# Minibinder designs against a DUF5655 domain-containing protein

The target is a DUF5655 domain-containing protein from Nitrososphaeria.

Target sequence: MSKFGFYPEKSGISFESHLEGLEEQTRALLLNLRTFIKSLGDNVIEEPRPHRIAYAKSLNFRIFVDVQPKDDSLIISIRKGRTDPLITCIVKSPSELEVIKVQISEAYSKIK

Starting minibinder: QSKKELERYFFNLIIDEAYREYLNIFRAHGFPPLPREEFERGFYKYFRRAINRVSNPEEFREVFLEYLEELVQ

A model of the two together, with the target as the first chain:
Amino acid sequence: MSKFGFYPEKSGISFESHLEGLEEQTRALLLNLRTFIKSLGDNVIEEPRPHRIAYAKSLNFRIFVDVQPKDDSLIISIRKGRTDPLITCIVKSPSELEVIKVQISEAYSKIK
Amino acid sequence: QSKKELERYFFNLIIDEAYREYLNIFRAHGFPPLPREEFERGFYKYFRRAINRVSNPEEFREVFLEYLEELVQ
């Protein structure tokens, strides 16, 4: 039973629910990205939502990245502050993902 | 100690409204809400973090409502 979040377990909203219907390549990208984001620190909170997965720093509860899986791509939105504009990227390949990881790491470091 | 007392007083002032807004937004989007007790545990964690980033109750309310709307996206 989850001790964090605002969705009951019976809602069907979980990280795993976002894997459904994805092409094999996209599924692999999402799993890879999840592992990377969670490795940024023990203070990373994963918050599954109906259409995207949000990641926040627990100390300030600021969302620094969210991921919307699509059939053949990941739509990744990166934020460095509450009022800052989102940087949105579409990722379809491992090489593109590696580039985006740098920006995610920067956002994690800067978000307050 | 007075900081913890003020925080608890503030939490008690807003928890009823927070749950009502949560219910309104979740039900409007067709999602099952948590029972009050489970909501309070998640909300307390959110509150402790968010209260350090706001200057007054109205600002907290605005930030929380924005967060609730993002949750259902």

Every structure and outcome here reflects a computed prediction of the interface, and none is a laboratory result.

## p.Arg49Val

Think of p.Arg49Val as a predicted upgrade to binding over the starting design. The binder's Arg49, in helix 2, lies against target Ser58 and Phe61 and hydrogen bonds to the Ser58 backbone. Valine gives that up and only grazes target Phe4, Leu59 and Phe61. A small nonpolar group may suit these greasy neighbors better than a long charged one, though the contacts alone do not explain the gain. This design becomes the reference, the best so far, on which the next change is made.

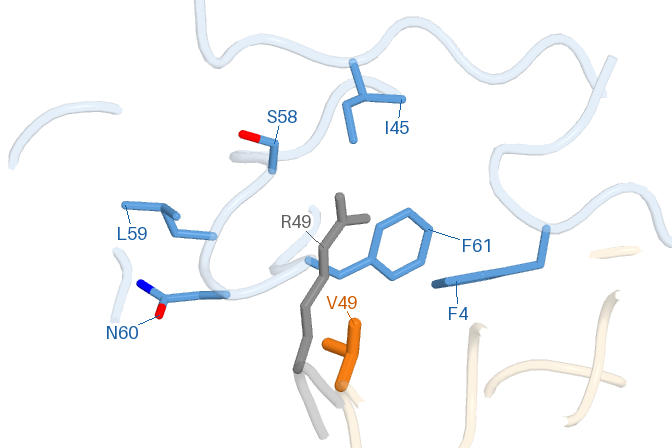
The p.Arg49Val site, with the old side chain in gray, the new one in orange and target residues, including Phe4, Ser58, Leu59 and Phe61, in blue. Throughout, dashed lines are the polar contacts of just the one model drawn; only those that persist from model to model count as bonds in the text.

## p.Ala50Met

With p.Ala50Met, binding to the target would probably improve. Ala50, in binder helix 2, has no lasting contact with the target. The longer methionine just reaches target Asn60 and Phe61, and binder Val49 now settles against target Phe4. The gain may come from a snugger nonpolar fit in this area. Met50 joins Val49 in the reference.

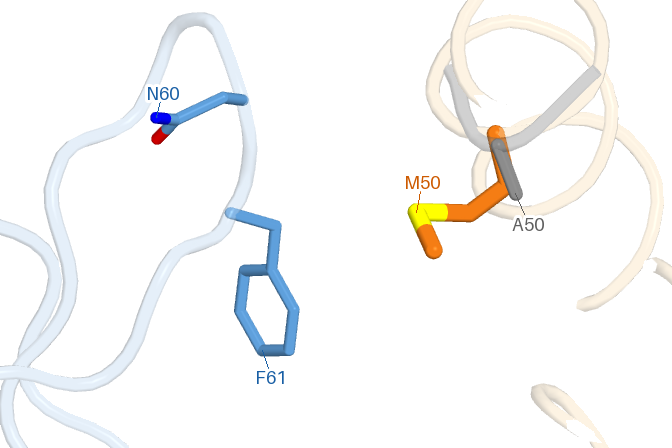
The p.Ala50Met change beside target Asn60 and Phe61.

## p.Glu70Lys

With the reference as the baseline, p.Glu70Lys sharply lowers predicted affinity. Glu70, in binder helix 3, forms salt bridges with target Arg49 and Arg79. Lysine forfeits them and puts a positive charge near Arg79, so attraction probably turns into repulsion. A new contact between binder Phe64 and target Phe6 does not compensate, and Glu70 stays.

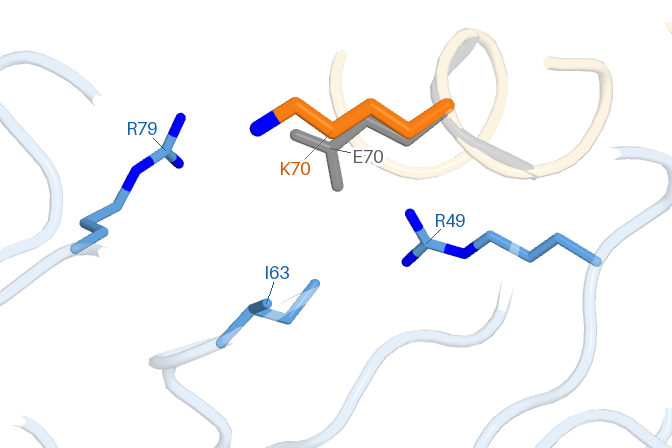
The p.Glu70Lys change with target Arg49, Ile63 and Arg79.

## p.Glu70Asp

Think of p.Glu70Asp as a large downgrade to modelled binding. Aspartate keeps the negative charge and the salt bridge with target Arg49, but it is a carbon shorter and no longer pairs with target Arg79. This suggests that the position needs enough reach to bring its charge to Arg79. The reference keeps glutamate.

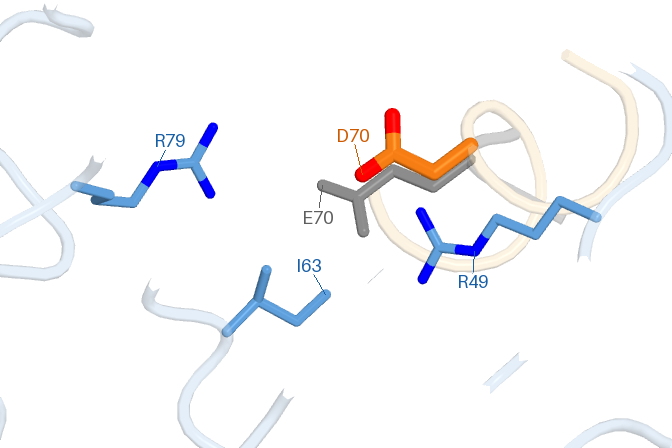
The p.Glu70Asp change with target Arg49, Ile63 and Arg79.

## p.Gln73Ser

Making p.Gln73Ser would probably compromise binding. Gln73 is the binder's C-terminal residue, and its backbone hydrogen bonds to the backbone of target His51. Serine hydrogen bonds to target Arg52 instead. Although the lost bond involves only main-chain atoms, the side chain may influence whether the tail is placed to make it. The change is not kept.

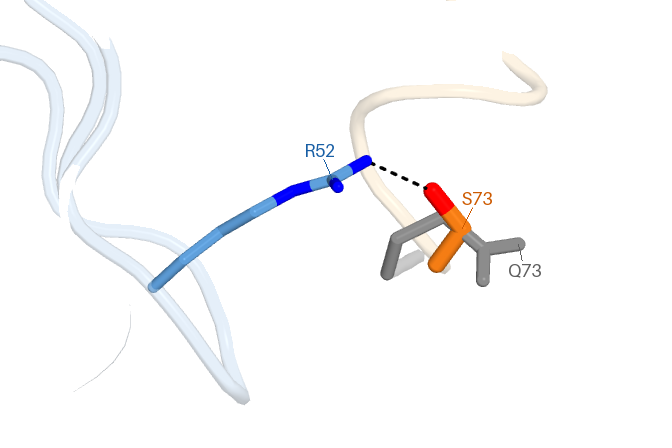
The p.Gln73Ser change next to target Arg52.

## p.Leu34Ile and p.Phe43Asn

Relative to the reference, p.Leu34Ile and p.Phe43Asn together raise predicted affinity. Leu34, in the binder loop after helix 1, rests against target Phe6, Tyr7 and Pro8, and isoleucine retains Phe6 and Pro8. In helix 2, Phe43 touches target Phe6. Asparagine does too, and its polar amide allows a hydrogen bond to the backbone of target Gly5.

Elsewhere, binder Phe26 gains contact with target Phe6, and binder Phe31 with target Tyr7 and Ile13, while binder Lys45, Val49 and Tyr67 let go of target Phe4. The target's N-terminal loop appears to sit differently. This design alone cannot divide the credit between the changes, and both enter the reference.

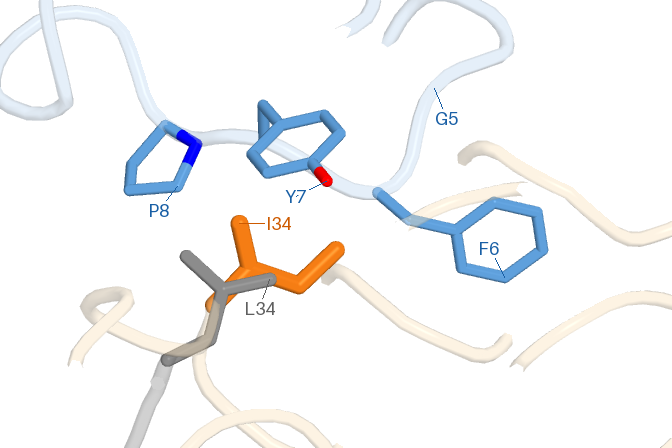
The p.Leu34Ile change with target Gly5, Phe6, Tyr7 and Pro8.

## p.Gln73Thr

Think of p.Gln73Thr as a major step down in predicted binding. Threonine at the binder's tail only brushes target His51 and Arg52, and the backbone bond to His51 disappears, as it does with serine. Binder Phe31, Pro32 and Leu71 also lose their respective contacts with target Tyr7, Lys10 and Glu47. Despite gains at binder Arg41 and Glu70, the effect seems to be a loosening well beyond the tail. Gln73 remains.

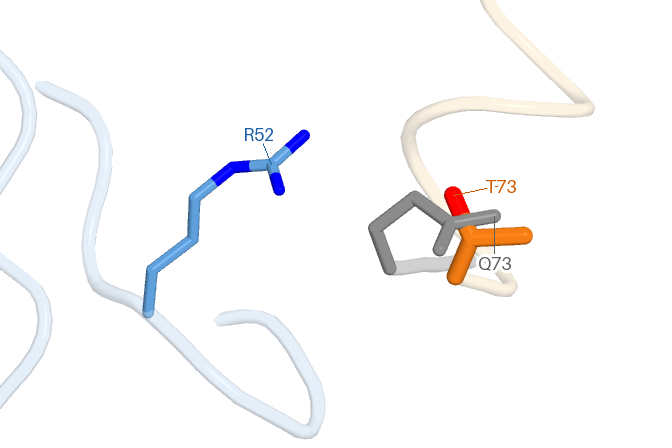
The p.Gln73Thr change next to target Arg52.

## p.Tyr46Ile

If p.Tyr46Ile were adopted, binding would be expected to suffer badly. Tyr46, in binder helix 2, sits among target Phe4, Phe6 and Phe61. Isoleucine keeps Phe4 and Phe61 and picks up target Asn60, but loses Phe6. The backbone hydrogen bond between binder Gly42 and target Phe4 also goes. A broad aromatic ring probably spans this cluster in a way that a short branched chain cannot, so the reference retains tyrosine.

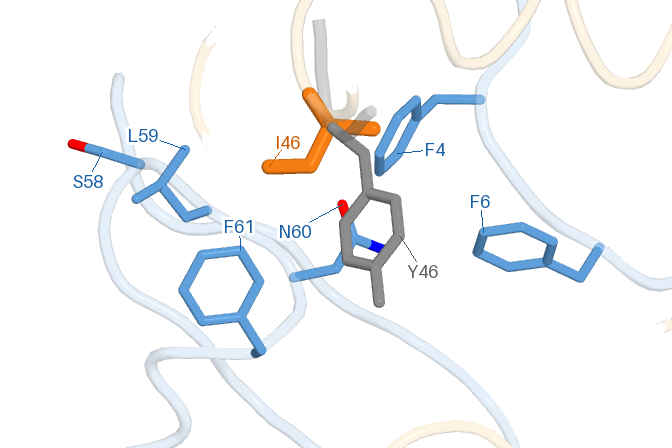
The p.Tyr46Ile change among target Phe4, Phe6, Asn60 and Phe61.

## p.Asn43Lys

Against the reference, p.Asn43Lys greatly reduces computed affinity. Like binder Asn43, lysine hydrogen bonds to the target's Gly5 backbone and touches Phe6, so its own contacts do not explain the drop. The losses lie elsewhere: binder Gly42 no longer bonds to target Phe4, and binder Phe64 leaves target Phe6. A larger side chain may disturb how the target loop is seated. Asn43 is retained.

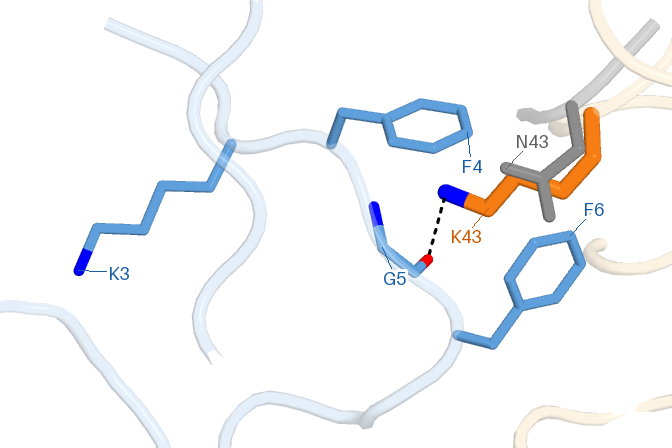
The p.Asn43Lys change with target Lys3, Phe4, Gly5 and Phe6.

## p.Gln73Arg

Think of p.Gln73Arg as a severe setback for predicted binding. Arginine at the binder's C-terminus lies along target Arg52 and forms a salt bridge with target Asp66, but brings its positive charge close to target Arg52 and Arg79. Repulsion may contribute, although what it shares with serine and threonine is the loss of the backbone bond to target His51. The reference keeps Gln73.

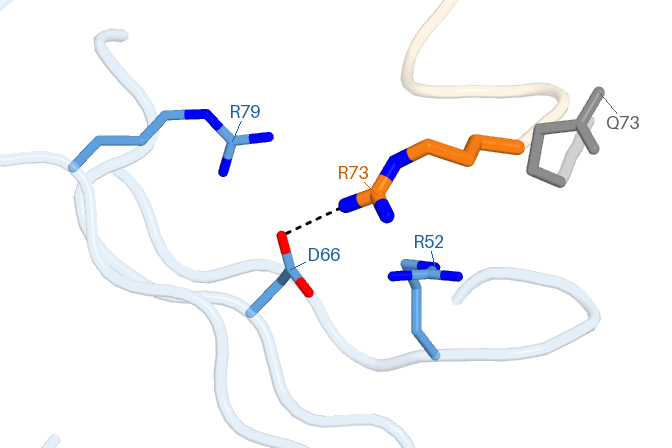
The p.Gln73Arg change with target Arg52, Asp66 and Arg79.

## p.Gly42Leu and p.Val72Ala

Were p.Gly42Leu and p.Val72Ala made together, binding would probably be much weaker. In the reference, Gly42 in binder helix 2 makes a backbone hydrogen bond with target Phe4, while Val72 in helix 3 lightly touches target Tyr7 and Pro50. The new design has no reliably predicted placement on the target, so its contacts cannot be read. Leucine could obstruct the close backbone approach that glycine permits, but neither change can be blamed individually. Neither is kept.

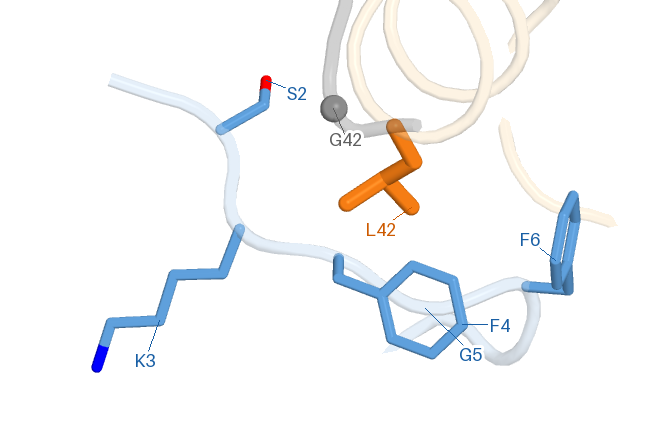
The p.Gly42Leu change, overlaid on the reference pose, with target Ser2 through Phe6.

## p.Phe26Tyr

Starting from the reference, p.Phe26Tyr lowers predicted affinity steeply. Phe26, in binder helix 1, nestles against target Phe6 and Tyr7. Tyrosine adds only a hydroxyl, yet the position of the binder on the target becomes uncertain. One plausible reason is that this aromatic patch offers the hydroxyl neither room nor a partner. Phe26 stays.

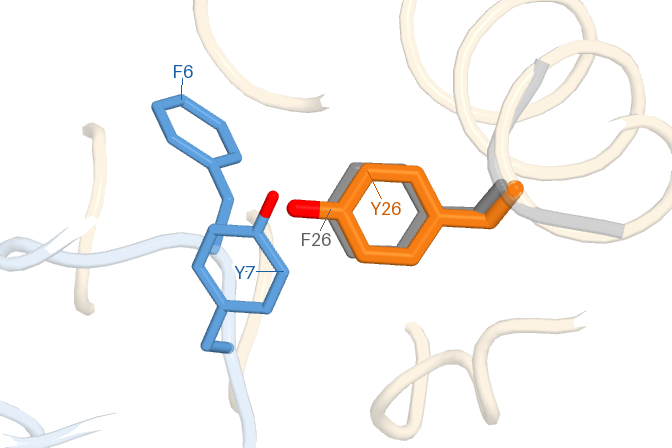
The p.Phe26Tyr change, overlaid on the reference pose, with target Phe6 and Tyr7.

## p.Asn43Phe

Think of p.Asn43Phe, which restores the starting residue while leaving binder Ile34 in place, as a large predicted downgrade. Phenylalanine still touches target Phe6, but its ring cannot hydrogen bond to the Gly5 backbone. Binder Phe31 also loses target Tyr7, and binder Pro32 loses target Lys10 and Ser11.

This isolates the value of Asn43 in the current reference, where it stays, without showing that Ile34 helps. Since lysine keeps the hydrogen bond and also fares poorly, the site seems to prefer a side chain that is compact as well as polar.

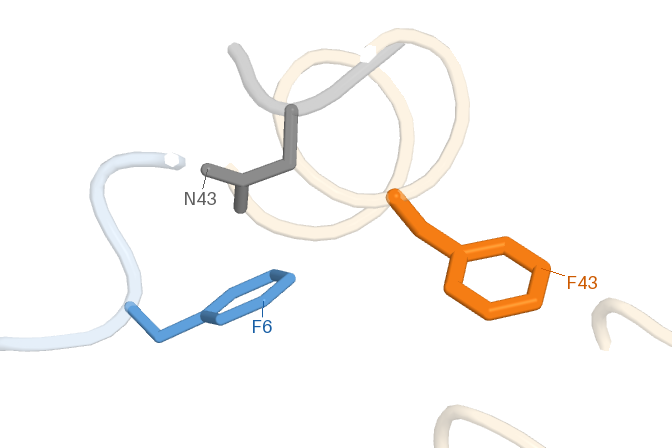
The p.Asn43Phe change beside target Phe6, with the earlier binder overlaid on the new pose.

## p.Phe39Met

Introducing p.Phe39Met would probably weaken binding considerably. Phe39, in binder helix 2, is part of the aromatic lining around target Phe6. Methionine is also hydrophobic, but it is flexible and has no flat ring, and the design yields no dependable docking arrangement. Shape may therefore matter here as well as greasiness. The change is dropped.

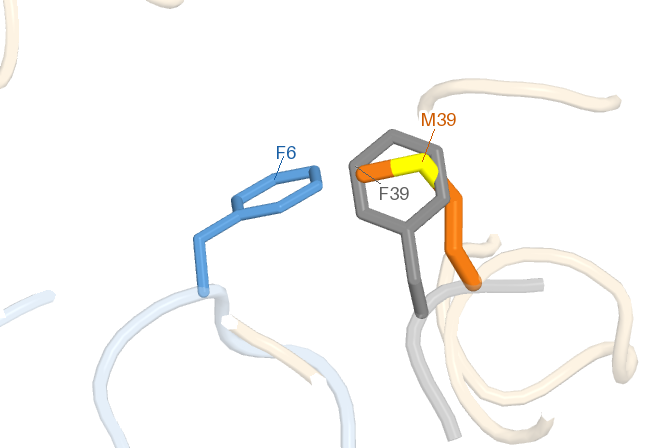
The p.Phe39Met change, overlaid on the reference pose, beside target Phe6.

## p.Leu71Asn

Compared with the reference, p.Leu71Asn cuts modelled affinity heavily. Leu71, in binder helix 3, contacts target Phe6, Tyr7, Glu47 and Arg49, and its backbone hydrogen bonds to Tyr7. With asparagine, the prediction does not settle on a trustworthy complex. A polar amide is probably a poor substitute for a nonpolar group that links the target's N-terminal loop to the region around Glu47. Leu71 remains.

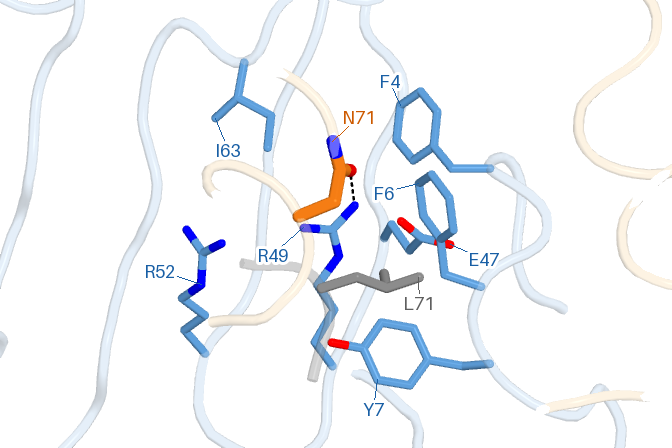
The p.Leu71Asn change with target residues including Phe6, Tyr7, Glu47 and Arg49.

## p.Val72Trp

Think of p.Val72Trp as a deep loss in expected binding. Val72, at the end of binder helix 3, makes only glancing contact with target Tyr7 and Pro50. Tryptophan leaves the binding arrangement unresolved, so no new contacts can be assigned. Its bulk may crowd the site, as a light contact need not mean spare room. The reference keeps valine.

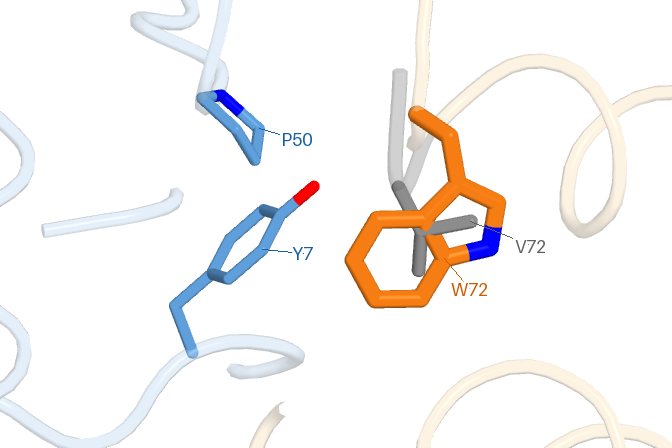
The p.Val72Trp change with target Tyr7 and Pro50.

## p.Arg53Lys

With p.Arg53Lys in place, binding would likely be seriously impaired. Arg53, in binder helix 2, hydrogen bonds to the backbone of target Asn60 and lies against target Arg62 despite their like charges. Lysine preserves the charge, but the resulting complex is too uncertain to interpret. Arginine's flat guanidinium group can stack on another arginine while donating hydrogen bonds, which may be what lysine lacks. Arg53 stays.

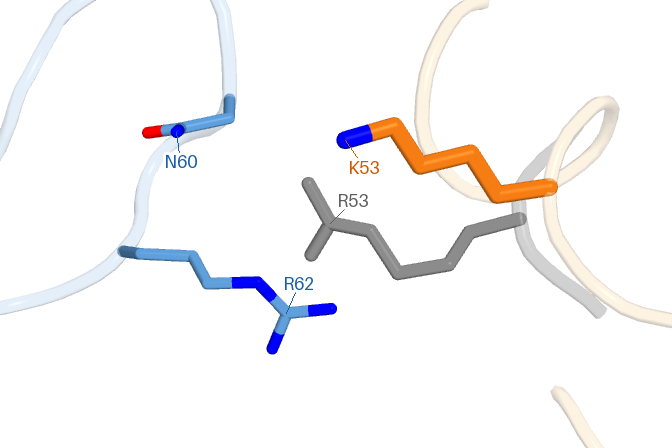
The p.Arg53Lys change, overlaid on the reference pose, with target Asn60 and Arg62.

## p.Phe39Tyr

Taking the reference as the baseline, p.Phe39Tyr strongly lowers predicted affinity. Tyrosine retains the ring that binder Phe39 sets against target Phe6 and adds a hydroxyl, and no credible pose results. Together with the methionine design, this suggests a closely fitted site that prefers a plain nonpolar ring. Phe39 is retained.

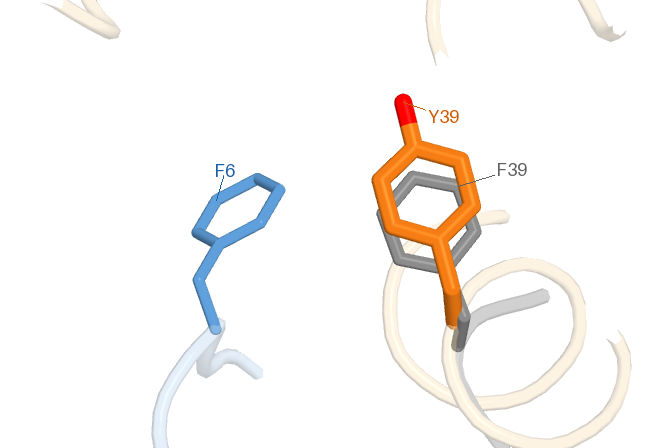
The p.Phe39Tyr change beside target Phe6.

## p.Glu70Trp

Think of p.Glu70Trp as a substantial downgrade to computed binding. In this reference, binder Glu70 pairs with target Arg79. Tryptophan is bulky and uncharged, so it cannot form that salt bridge, and the design has no well-defined placement on the target. As with lysine and aspartate, failure to pair with Arg79 is a plausible cause. The change is not adopted.

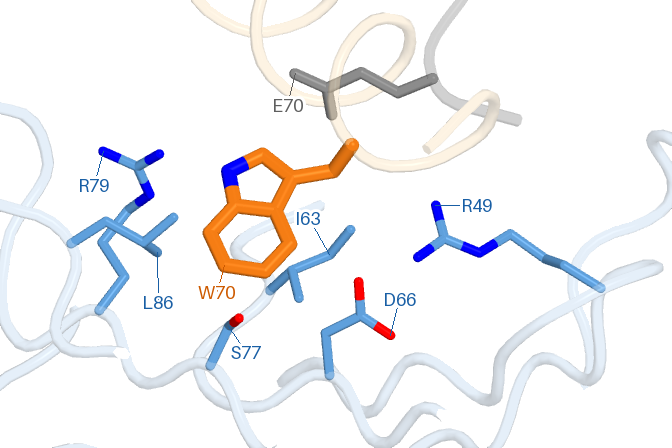
The p.Glu70Trp change with target residues including Arg49, Asp66 and Arg79.

## The resulting design

The best design overall carries p.Leu34Ile, p.Phe43Asn, p.Arg49Val and p.Ala50Met. It is predicted to bind far better than the starting minibinder, and its interface is modelled with confidence.

Final sequence: QSKKELERYFFNLIIDEAYREYLNIFRAHGFPPIPREEFERGNYKYFRVMINRVSNPEEFREVFLEYLEELVQ

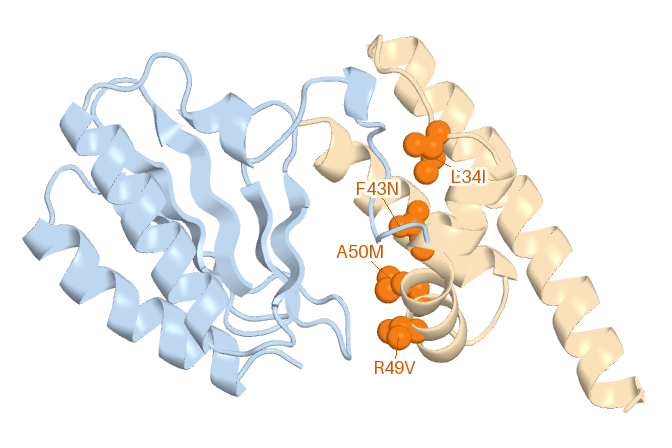
The whole final complex, with the target in pale blue, the binder in pale orange and side chains that differ from the start as orange spheres.

## What this target wants from a binder

The predictions favor a close-fitting, largely aromatic pocket around target Phe6. Binder Tyr22, Phe26, Ile34, Phe39, Tyr46, Phe47, Phe64, Tyr67 and Leu71 all contribute, while Phe31 and Pro32 cover target residues from Tyr7 to Ile13. The preferred side chains are phenylalanine at 26 and 39, a broad ring at 46 and a nonpolar leucine at 71. Beside target Asn60 and Phe61, valine at 49 and methionine at 50 improve on the starting residues.

They also favor polar contacts with the target's backbone: binder Tyr22 to Phe6, Gly42 to Phe4, Asn43 to Gly5, Arg53 to Asn60 and Gln73 to His51. Position 43 does best with a compact amide, 53 with arginine and 73 with glutamine. Binder Tyr67 hydrogen bonds to target Glu47, and position 70 needs an acid long enough to reach target Arg79.

The predictions disfavor added hydroxyls at binder positions 26 and 39, larger side chains at 43 and 72, positive charge near target Arg79, and tail changes that release target His51. Even conservative swaps, such as glutamate to aspartate at 70 or arginine to lysine at 53, carry a large predicted cost.